Interviewer: Which surface of the target does the binder cover?

Designer: A patch of strands and a neighboring helix on a PemK/MazF family toxin from Tractidigestivibacter. All structures and binding outcomes here are computed, not measured.

Interviewer: The target sequence is MRPIVIIDERVSAVVAAKVTSAVPQERYLYCELADWQVEGLLRPSRAQVVPLFQVSRADVLRDTPLGTLTERDRVALQAALNAADGQGL

The starting 94-residue minibinder is DSSSKDYELLFEVFSRVKADPENASESDAKELANLMLNVKAELMKRRGFSREEFEAKKRKLRKALEEAVKNGDAKALIDIFDEVFSMKVVEIKN

Here is the predicted structure of the unmutated complex.
């Protein structure tokens, strides 16, 4: 399972935060997903805030989403993204 | 920091409208529409959209929001919010 959070959609690509349950790497920034279970994930997971990446729209399985972030996780993730932008990351 | 505050305010106004859309005030509907437009425009600037993509998406969003407010259609505002700010969790190929 290779989950992402869709952050934004461009004409040919999706801006994505990688979702992972793996050990956090020091060079990356993450936001913990408090409600991972109702969001369709199998394990306690985090969204990678830095770096974000782009995925071709053709590679995104949007017709069968795992879920949608809860309100508190959307607020937390956006706050982390904004903080990273303010630091120039 | 101000965009984090705006996003939190957007969420608060959205929650009020979503809780009782048939009785949502005109002022909340207008505030929700303005917050959605301003927050989305700021996010697009940060994501490096080309000027053409930015202007096209902003114009399309503004038109949809203006029509919903004009019609007093709080359910349309909720639908626009869900489309634009959903943050869906999806799988990718390979």
């Amino acid at each position: 399972m290779r989950p992402i959070v869709i952050i934004d959609e461009r004409v040919s690509a999706v801006v994505a935060a990688k979702v992972t349950s793996a050990v956090p790497q020091e060079r990356y920034l993450y936001c913990e997903l408090a409600d991972w279970q109702v969001e369709g994930l199998l394990r306690p997971s985090r969204a990678q805030v830095v770096p974000l990446f782009q995925v071709s729209r053709a590679d995104v399985l949007r017709d069968t989403p795992l879920g949608t972030l809860t309100e508190r996780d959307r607020v937390a993730l956006q706050a982390a993204l904004n903080a990273a932008d303010g630091q120039g990351l | 920091d101000s965009s984090s505050k705006d996003y939190e305010l957007l969420f608060e106004v959205f929650s009020r409208v979503k809780a009782d859309p048939e009785n949502a005030s005109e002022s909340d509907a207008k505030e929700l529409a303005n917050l959605m437009l301003n927050v989305k425009a700021e996010l697009m600037k940060r994501r490096g959209f080309s000027r053409e993509e930015f202007e096209a998406k902003k114009r399309k969003l503004r038109k949809a929001l203006e029509e919903a407010v004009k019609n007093g259609d709080a359910k349309a505002l909720i639908d626009i919010f869900d489309e634009v700010f959903s943050m869906k969790v999806v799988e990718i190929k390979n």

Edited residues are the binder's, and their contacts are the target's. One mutant has aspartate in place of Glu8, histidine in place of Arg46, methionine in place of Glu53 and alanine in place of Lys88. The originals respectively graze Val75, hydrogen-bond to Asn82, form a salt bridge with Arg10 and pair backbones with Ile6. Is binding more or less avid?

Designer: Less avid, the prediction suggests. No reliable pose emerges, so no single edit can be blamed.

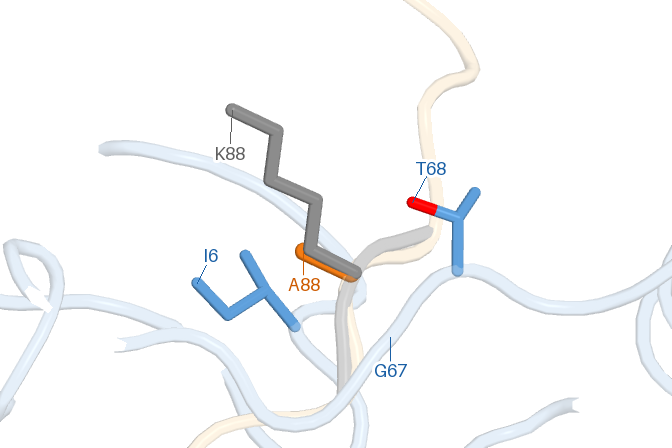
Alanine in place of Lys88 near target Ile6, Gly67 and Thr68, with old side chain gray, new orange and target residues blue. The close-ups each come from a single predicted structure, whose polar contacts are dashed; the description keeps to bonds found in a majority of the models.

Interviewer: Is weaker binding predicted with glutamine in place of Met87, a loop residue resting on Val5, Leu69 and Arg74?

Designer: Yes, weaker binding is predicted. Glutamine keeps the backbone bond to Leu69 but loses Val5; a polar amide probably suits this greasy spot poorly.

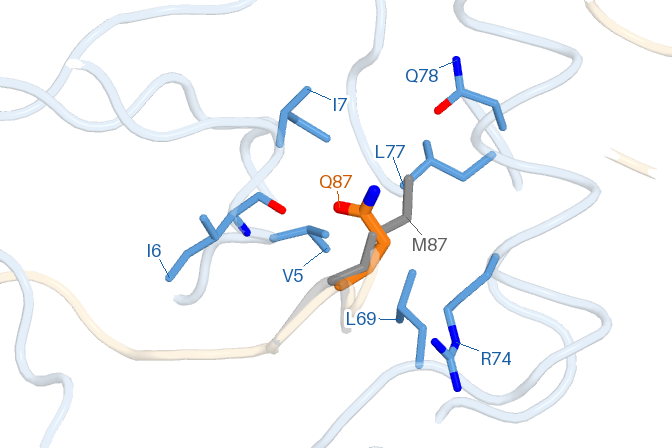
Glutamine in place of Met87 near target Val5, Leu69 and Arg74.

Interviewer: Take proline in place of Ser50, glutamine in place of Glu91, proline in place of Lys93 and aspartate in place of Asn94. Ser50 grazes Arg10; the others contact Met1, Arg2, Ala58, Asp59, Leu61 and Leu66. What's the likely effect?

Designer: A predicted gain, making this the working design. Pro93 touches Asp59 without the old hydrogen bonds, and Asp94 bonds to Met1's backbone. Proline may stiffen the tail, but the credit can't be divided.

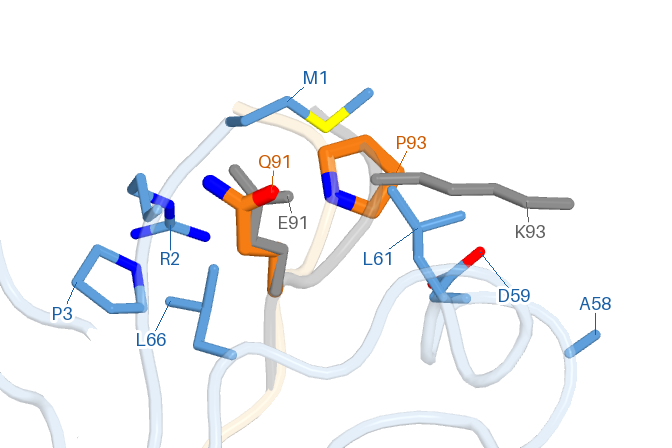
Glutamine in place of Glu91 and proline in place of Lys93 near target Asp59, Leu61 and Leu66.

Interviewer: Rank tyrosine in place of Arg47, plus lysine in place of Ile92, against the working design. Arg47 engages Ile7, Asp8 and Gln78; Ile92 lies against Arg2, Ile4, Phe53, Val55 and Val60.

Designer: The working design is predicted to be far stronger. Tyr47 reaches Val15 and Leu52 but gives up the Asp8 salt bridge. Lys92 loses Val60 and puts charge among nonpolar residues. Either could hurt.

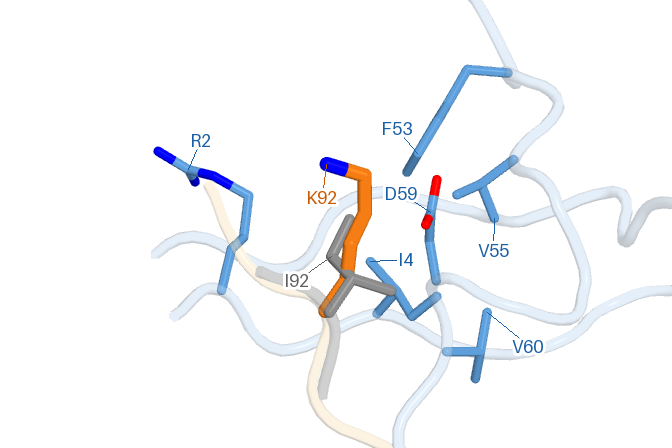
Lysine in place of Ile92 near target Ile4, Phe53, Val55 and Val60.

Interviewer: Glu53 touches Arg10 and Val11, hydrogen-bonding to the latter's backbone. Is aspartate in place of Glu53 expected to enhance or reduce affinity?

Designer: Expected to reduce it. Aspartate keeps the charge but only skims both residues, presumably because it is one carbon shorter.

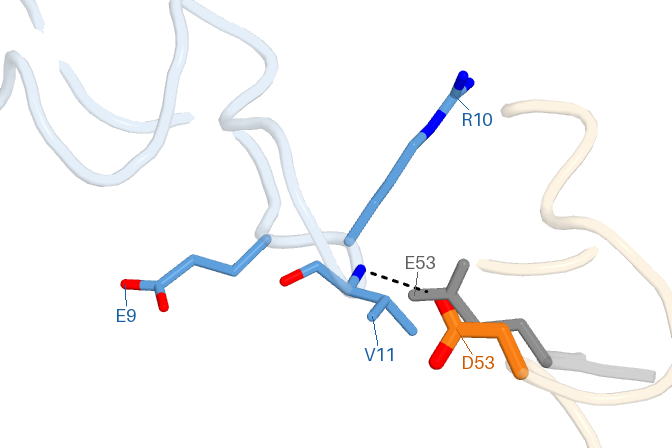
Aspartate in place of Glu53 near target Arg10 and Val11.

Interviewer: Phe11, in the first helix, leans on Glu71, Arg74 and Val75. With glutamine in place of Phe11, is binding more or less avid?

Designer: Far more avid in the model, so this becomes the working design. Glutamine retains Val75 and hydrogen-bonds to Arg74. An amide probably suits the charged surroundings better than a ring.

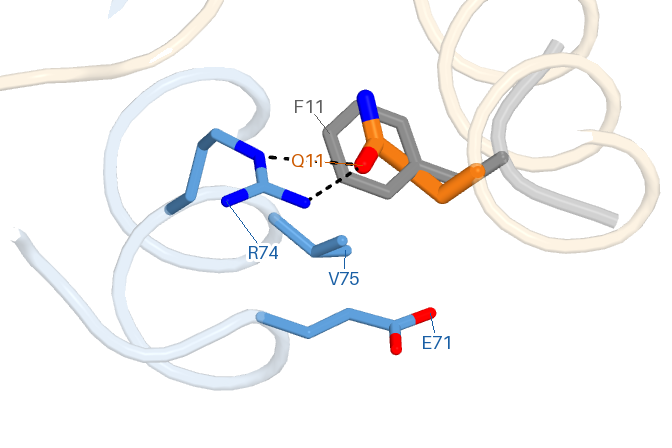
Glutamine in place of Phe11 near target Glu71, Arg74 and Val75.

Interviewer: Consider phenylalanine in place of Tyr7, asparagine in place of Arg46, leucine in place of Met87 and isoleucine in place of Asp94. The originals respectively contact Gln78, Asn82 and Asp85, the patch around Leu69, and Met1. Is this mutant expected to bind less well than the working design?

Designer: Yes, much weaker binding is predicted. Asn46 loses the Asn82 hydrogen bond and Asp85 salt bridge, Leu87 loses Ile7, and Ile94 cannot keep the bond to Met1. These losses may add up.

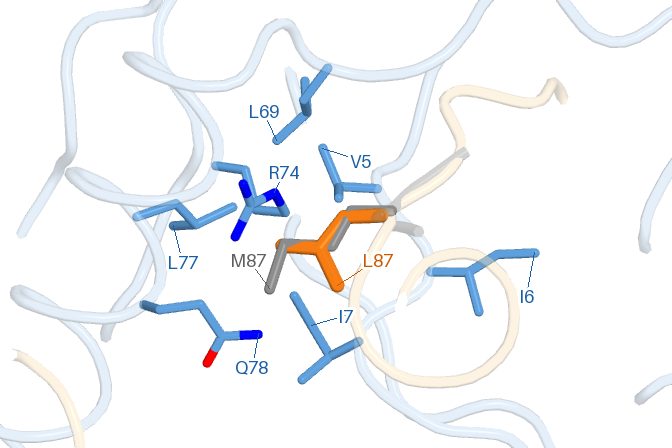
Leucine in place of Met87 near target Val5, Ile7, Leu69 and Leu77.

Interviewer: What's the likely effect of asparagine in place of Asp82, a fourth-helix residue with no consistent target contact?

Designer: A loss is predicted. Asparagine makes no lasting contact either, so the contacts don't explain it.

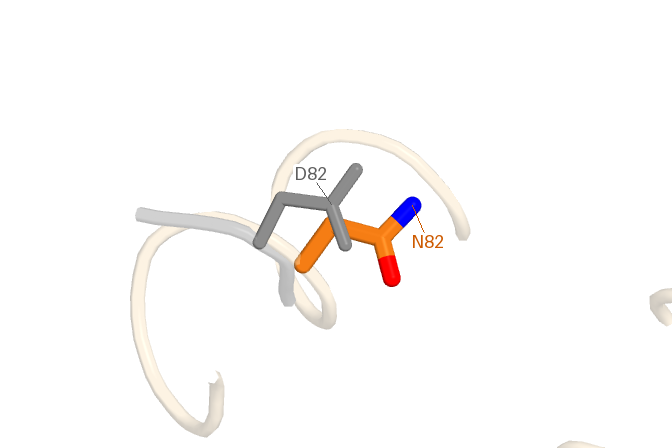
Asparagine in place of Asp82, with no target residue close enough to draw.

Interviewer: Rank tyrosine in place of Arg47, alone, against the working design, where that arginine has a salt bridge to Asp8 and a hydrogen bond to Gln78.

Designer: The working design is far stronger, by prediction. Tyrosine touches only Leu52, and the binder's Gln11 and Arg46 lose hydrogen bonds. Here the ring apparently fails to compensate for the lost polar links.

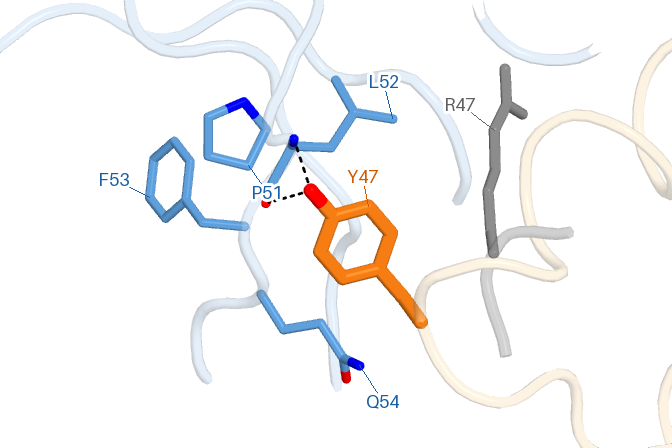
Tyrosine in place of Arg47 near target Leu52 and Phe53, with the old binder laid onto the new pose.

Interviewer: What about lysine in place of Arg47, that partner of Asp8 and Gln78, with isoleucine in place of Val90, a strand residue against Ile4, Ile6, Val60 and Pro65? Enhancing or reducing?

Designer: Expected to be reducing. Ile90 keeps the same neighbors, while Lys47 loses the salt bridge and the Gln78 bond. That hints at lysine, though neither edit is isolated.

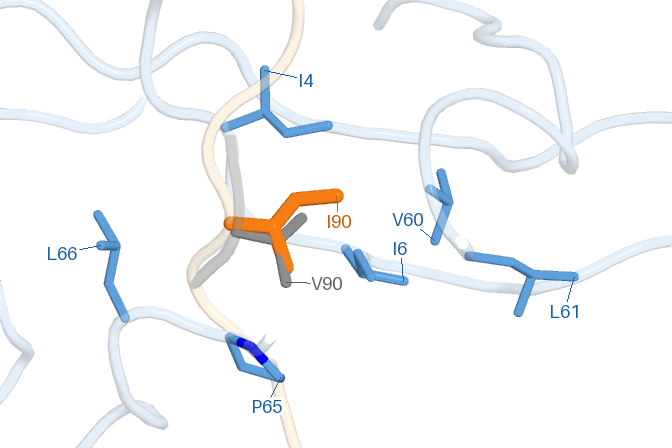
Isoleucine in place of Val90 near target Ile4, Ile6, Val60 and Pro65.

Interviewer: Take histidine in place of Leu43, which grazes Gln78 and Asn82, with tyrosine in place of Arg47, which holds Asp8 and Gln78. More or less avid?

Designer: Far more avid, according to the prediction, and this becomes the working design. Tyr47 now nestles against Ile7, Asp8, Val15 and Leu52, its backbone bonding to Arg10. His43 only brushes Asp8 and Gln78. Since tyrosine alone fares badly, histidine may help seat the ring, though histidine alone is untested.

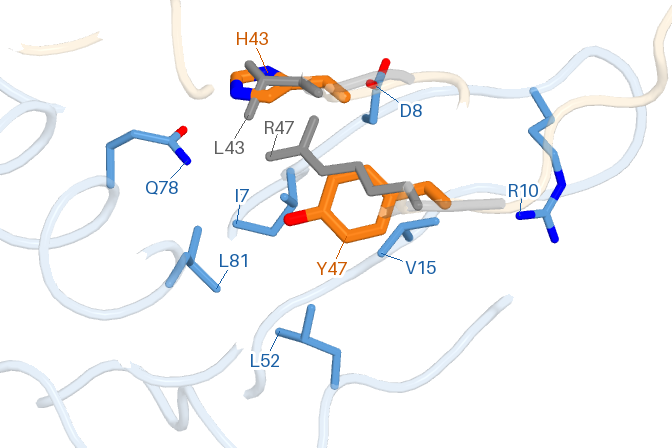
Histidine in place of Leu43 and tyrosine in place of Arg47 near target Ile7, Asp8, Val15 and Leu52.

Interviewer: Gln11 now hydrogen-bonds to both Glu71 and Arg74. Is the mutant with tyrosine in place of Gln11 expected to bind less well?

Designer: Yes, far weaker binding is predicted. Tyrosine rests on Val75 and makes neither bond. As with phenylalanine, a ring seems a poor substitute for the amide.

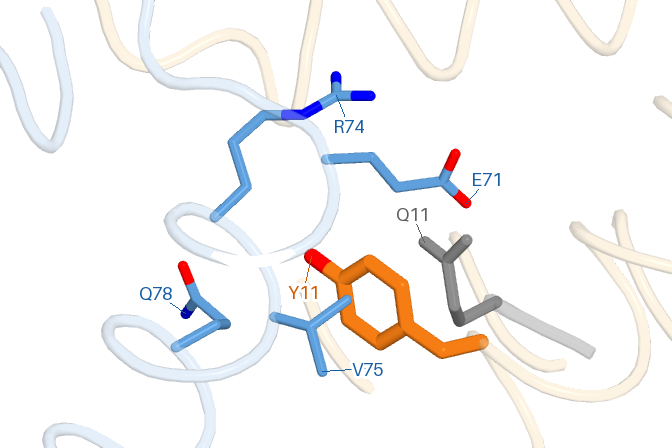
Tyrosine in place of Gln11 near target Glu71, Arg74 and Val75.

Interviewer: What's the likely effect of tryptophan in place of Val90, which sits against Ile4, Ile6 and Val60?

Designer: A large predicted loss. Tryptophan adds Arg62 and Pro65, but the binder's Glu53 lets go of Arg10 and Val11. The bulk may shift the binder's seating.

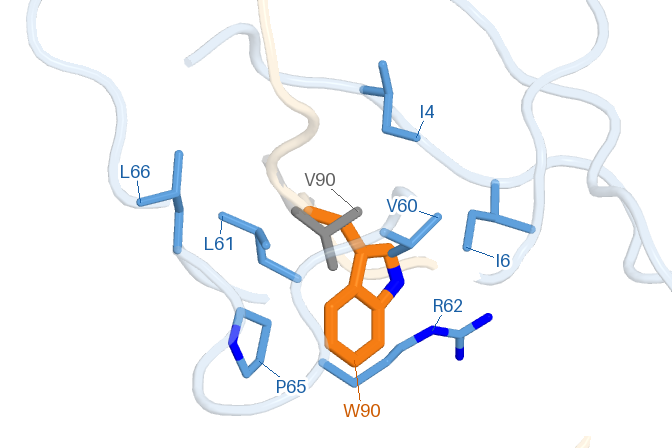
Tryptophan in place of Val90 near target Ile4, Ile6, Val60 and Arg62.

Interviewer: Rank this against the working design: glycine in place of Pro50, arginine in place of Glu53, arginine in place of Gln91 and valine in place of Asp94. The originals respectively graze Arg10, hold Arg10 and Val11, contact Leu61 and Leu66, and bond to Met1.

Designer: The working design is predicted to bind much more strongly. Arg91 keeps its contacts, but Gly50 and Arg53 disengage, and Val94 loses the hydrogen bond. Repulsion from the target's Arg10 could contribute.

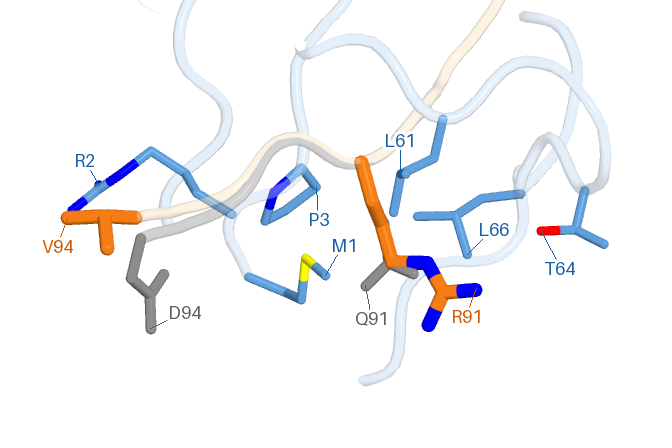
Arginine in place of Gln91 and valine in place of Asp94 near target Met1, Leu61 and Leu66.

Interviewer: Ser15 skims Glu71, and Phe81 leans on Arg74. Are valine in place of Ser15 and methionine in place of Phe81 together enhancing or reducing?

Designer: Expected to be strongly reducing. Neither keeps steady contact, and the binder's Tyr7 and Gln11 lose their bonds to Arg74 and Glu71, respectively. The pair may unsettle that polar network.

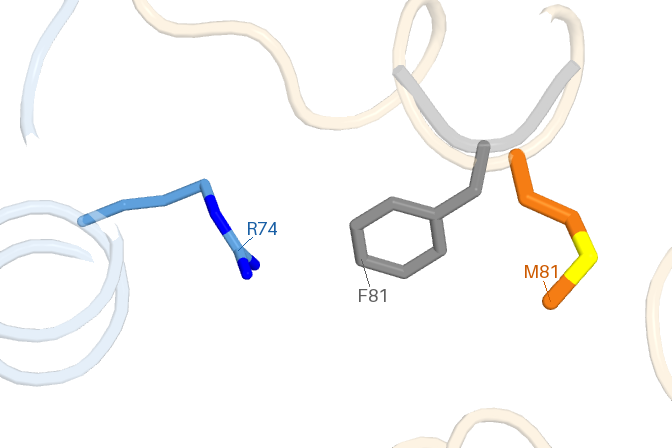
Methionine in place of Phe81 near target Arg74.

Interviewer: With histidine in place of Glu53, which holds Arg10 and Val11, is binding more or less avid?

Designer: Much less avid in the model. Histidine has no stable contact with that loop, which probably needs glutamate's reach and negative charge.

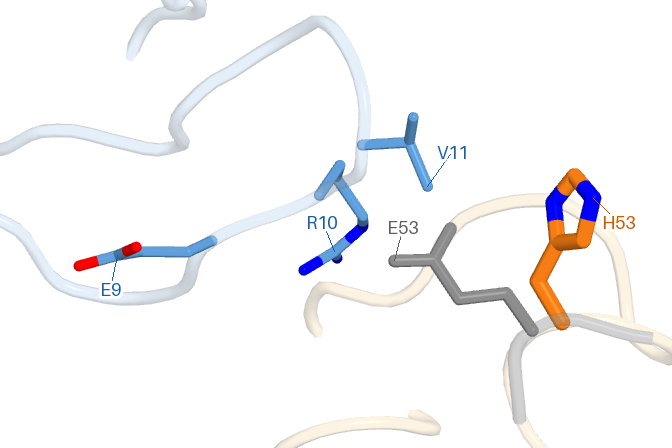
Histidine in place of Glu53 near target Arg10 and Val11.

Interviewer: Which design is best overall?

Designer: The working design, with Gln11, His43, Tyr47, Pro50, Gln91, Pro93 and Asp94 carried forward. It is predicted to bind far better than the start, with a confidently modelled interface.

Its sequence is DSSSKDYELLQEVFSRVKADPENASESDAKELANLMLNVKAEHMKRYGFPREEFEAKKRKLRKALEEAVKNGDAKALIDIFDEVFSMKVVQIPD

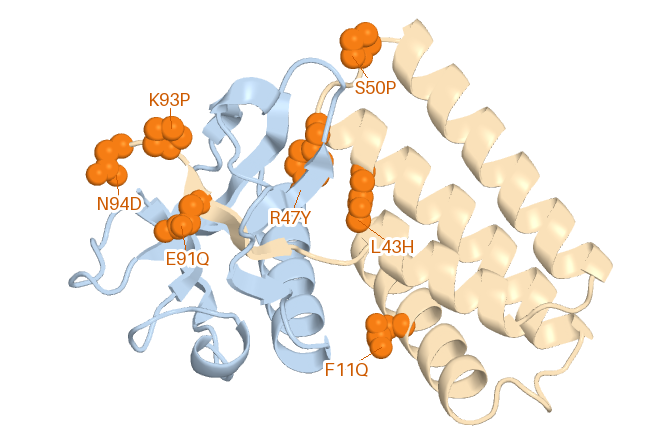
The final complex, with target pale blue, binder pale orange and side chains differing from the start as orange spheres.

Interviewer: What does this target want from a binder?

Designer: The predictions favor a strand, binder residues 88 to 92, pairing backbones with the target's strands. Compact, nonpolar Val90 and Ile92 cover the patch around target Ile4 and Val60, while Met87 lies against Val5 and Leu69.

Elsewhere they favor polar matching: binder Gln11 bridging Glu71 and Arg74, Arg46 meeting Asn82 and Asp85, and Glu53 reaching Arg10 and Val11. Binder Tyr47 is favored against Ile7, Val15 and Leu52 when His43 accompanies it; otherwise arginine does better.

They argue against rings at binder position 11, glutamine at 87, great bulk at 90, and shortening or neutralizing Glu53.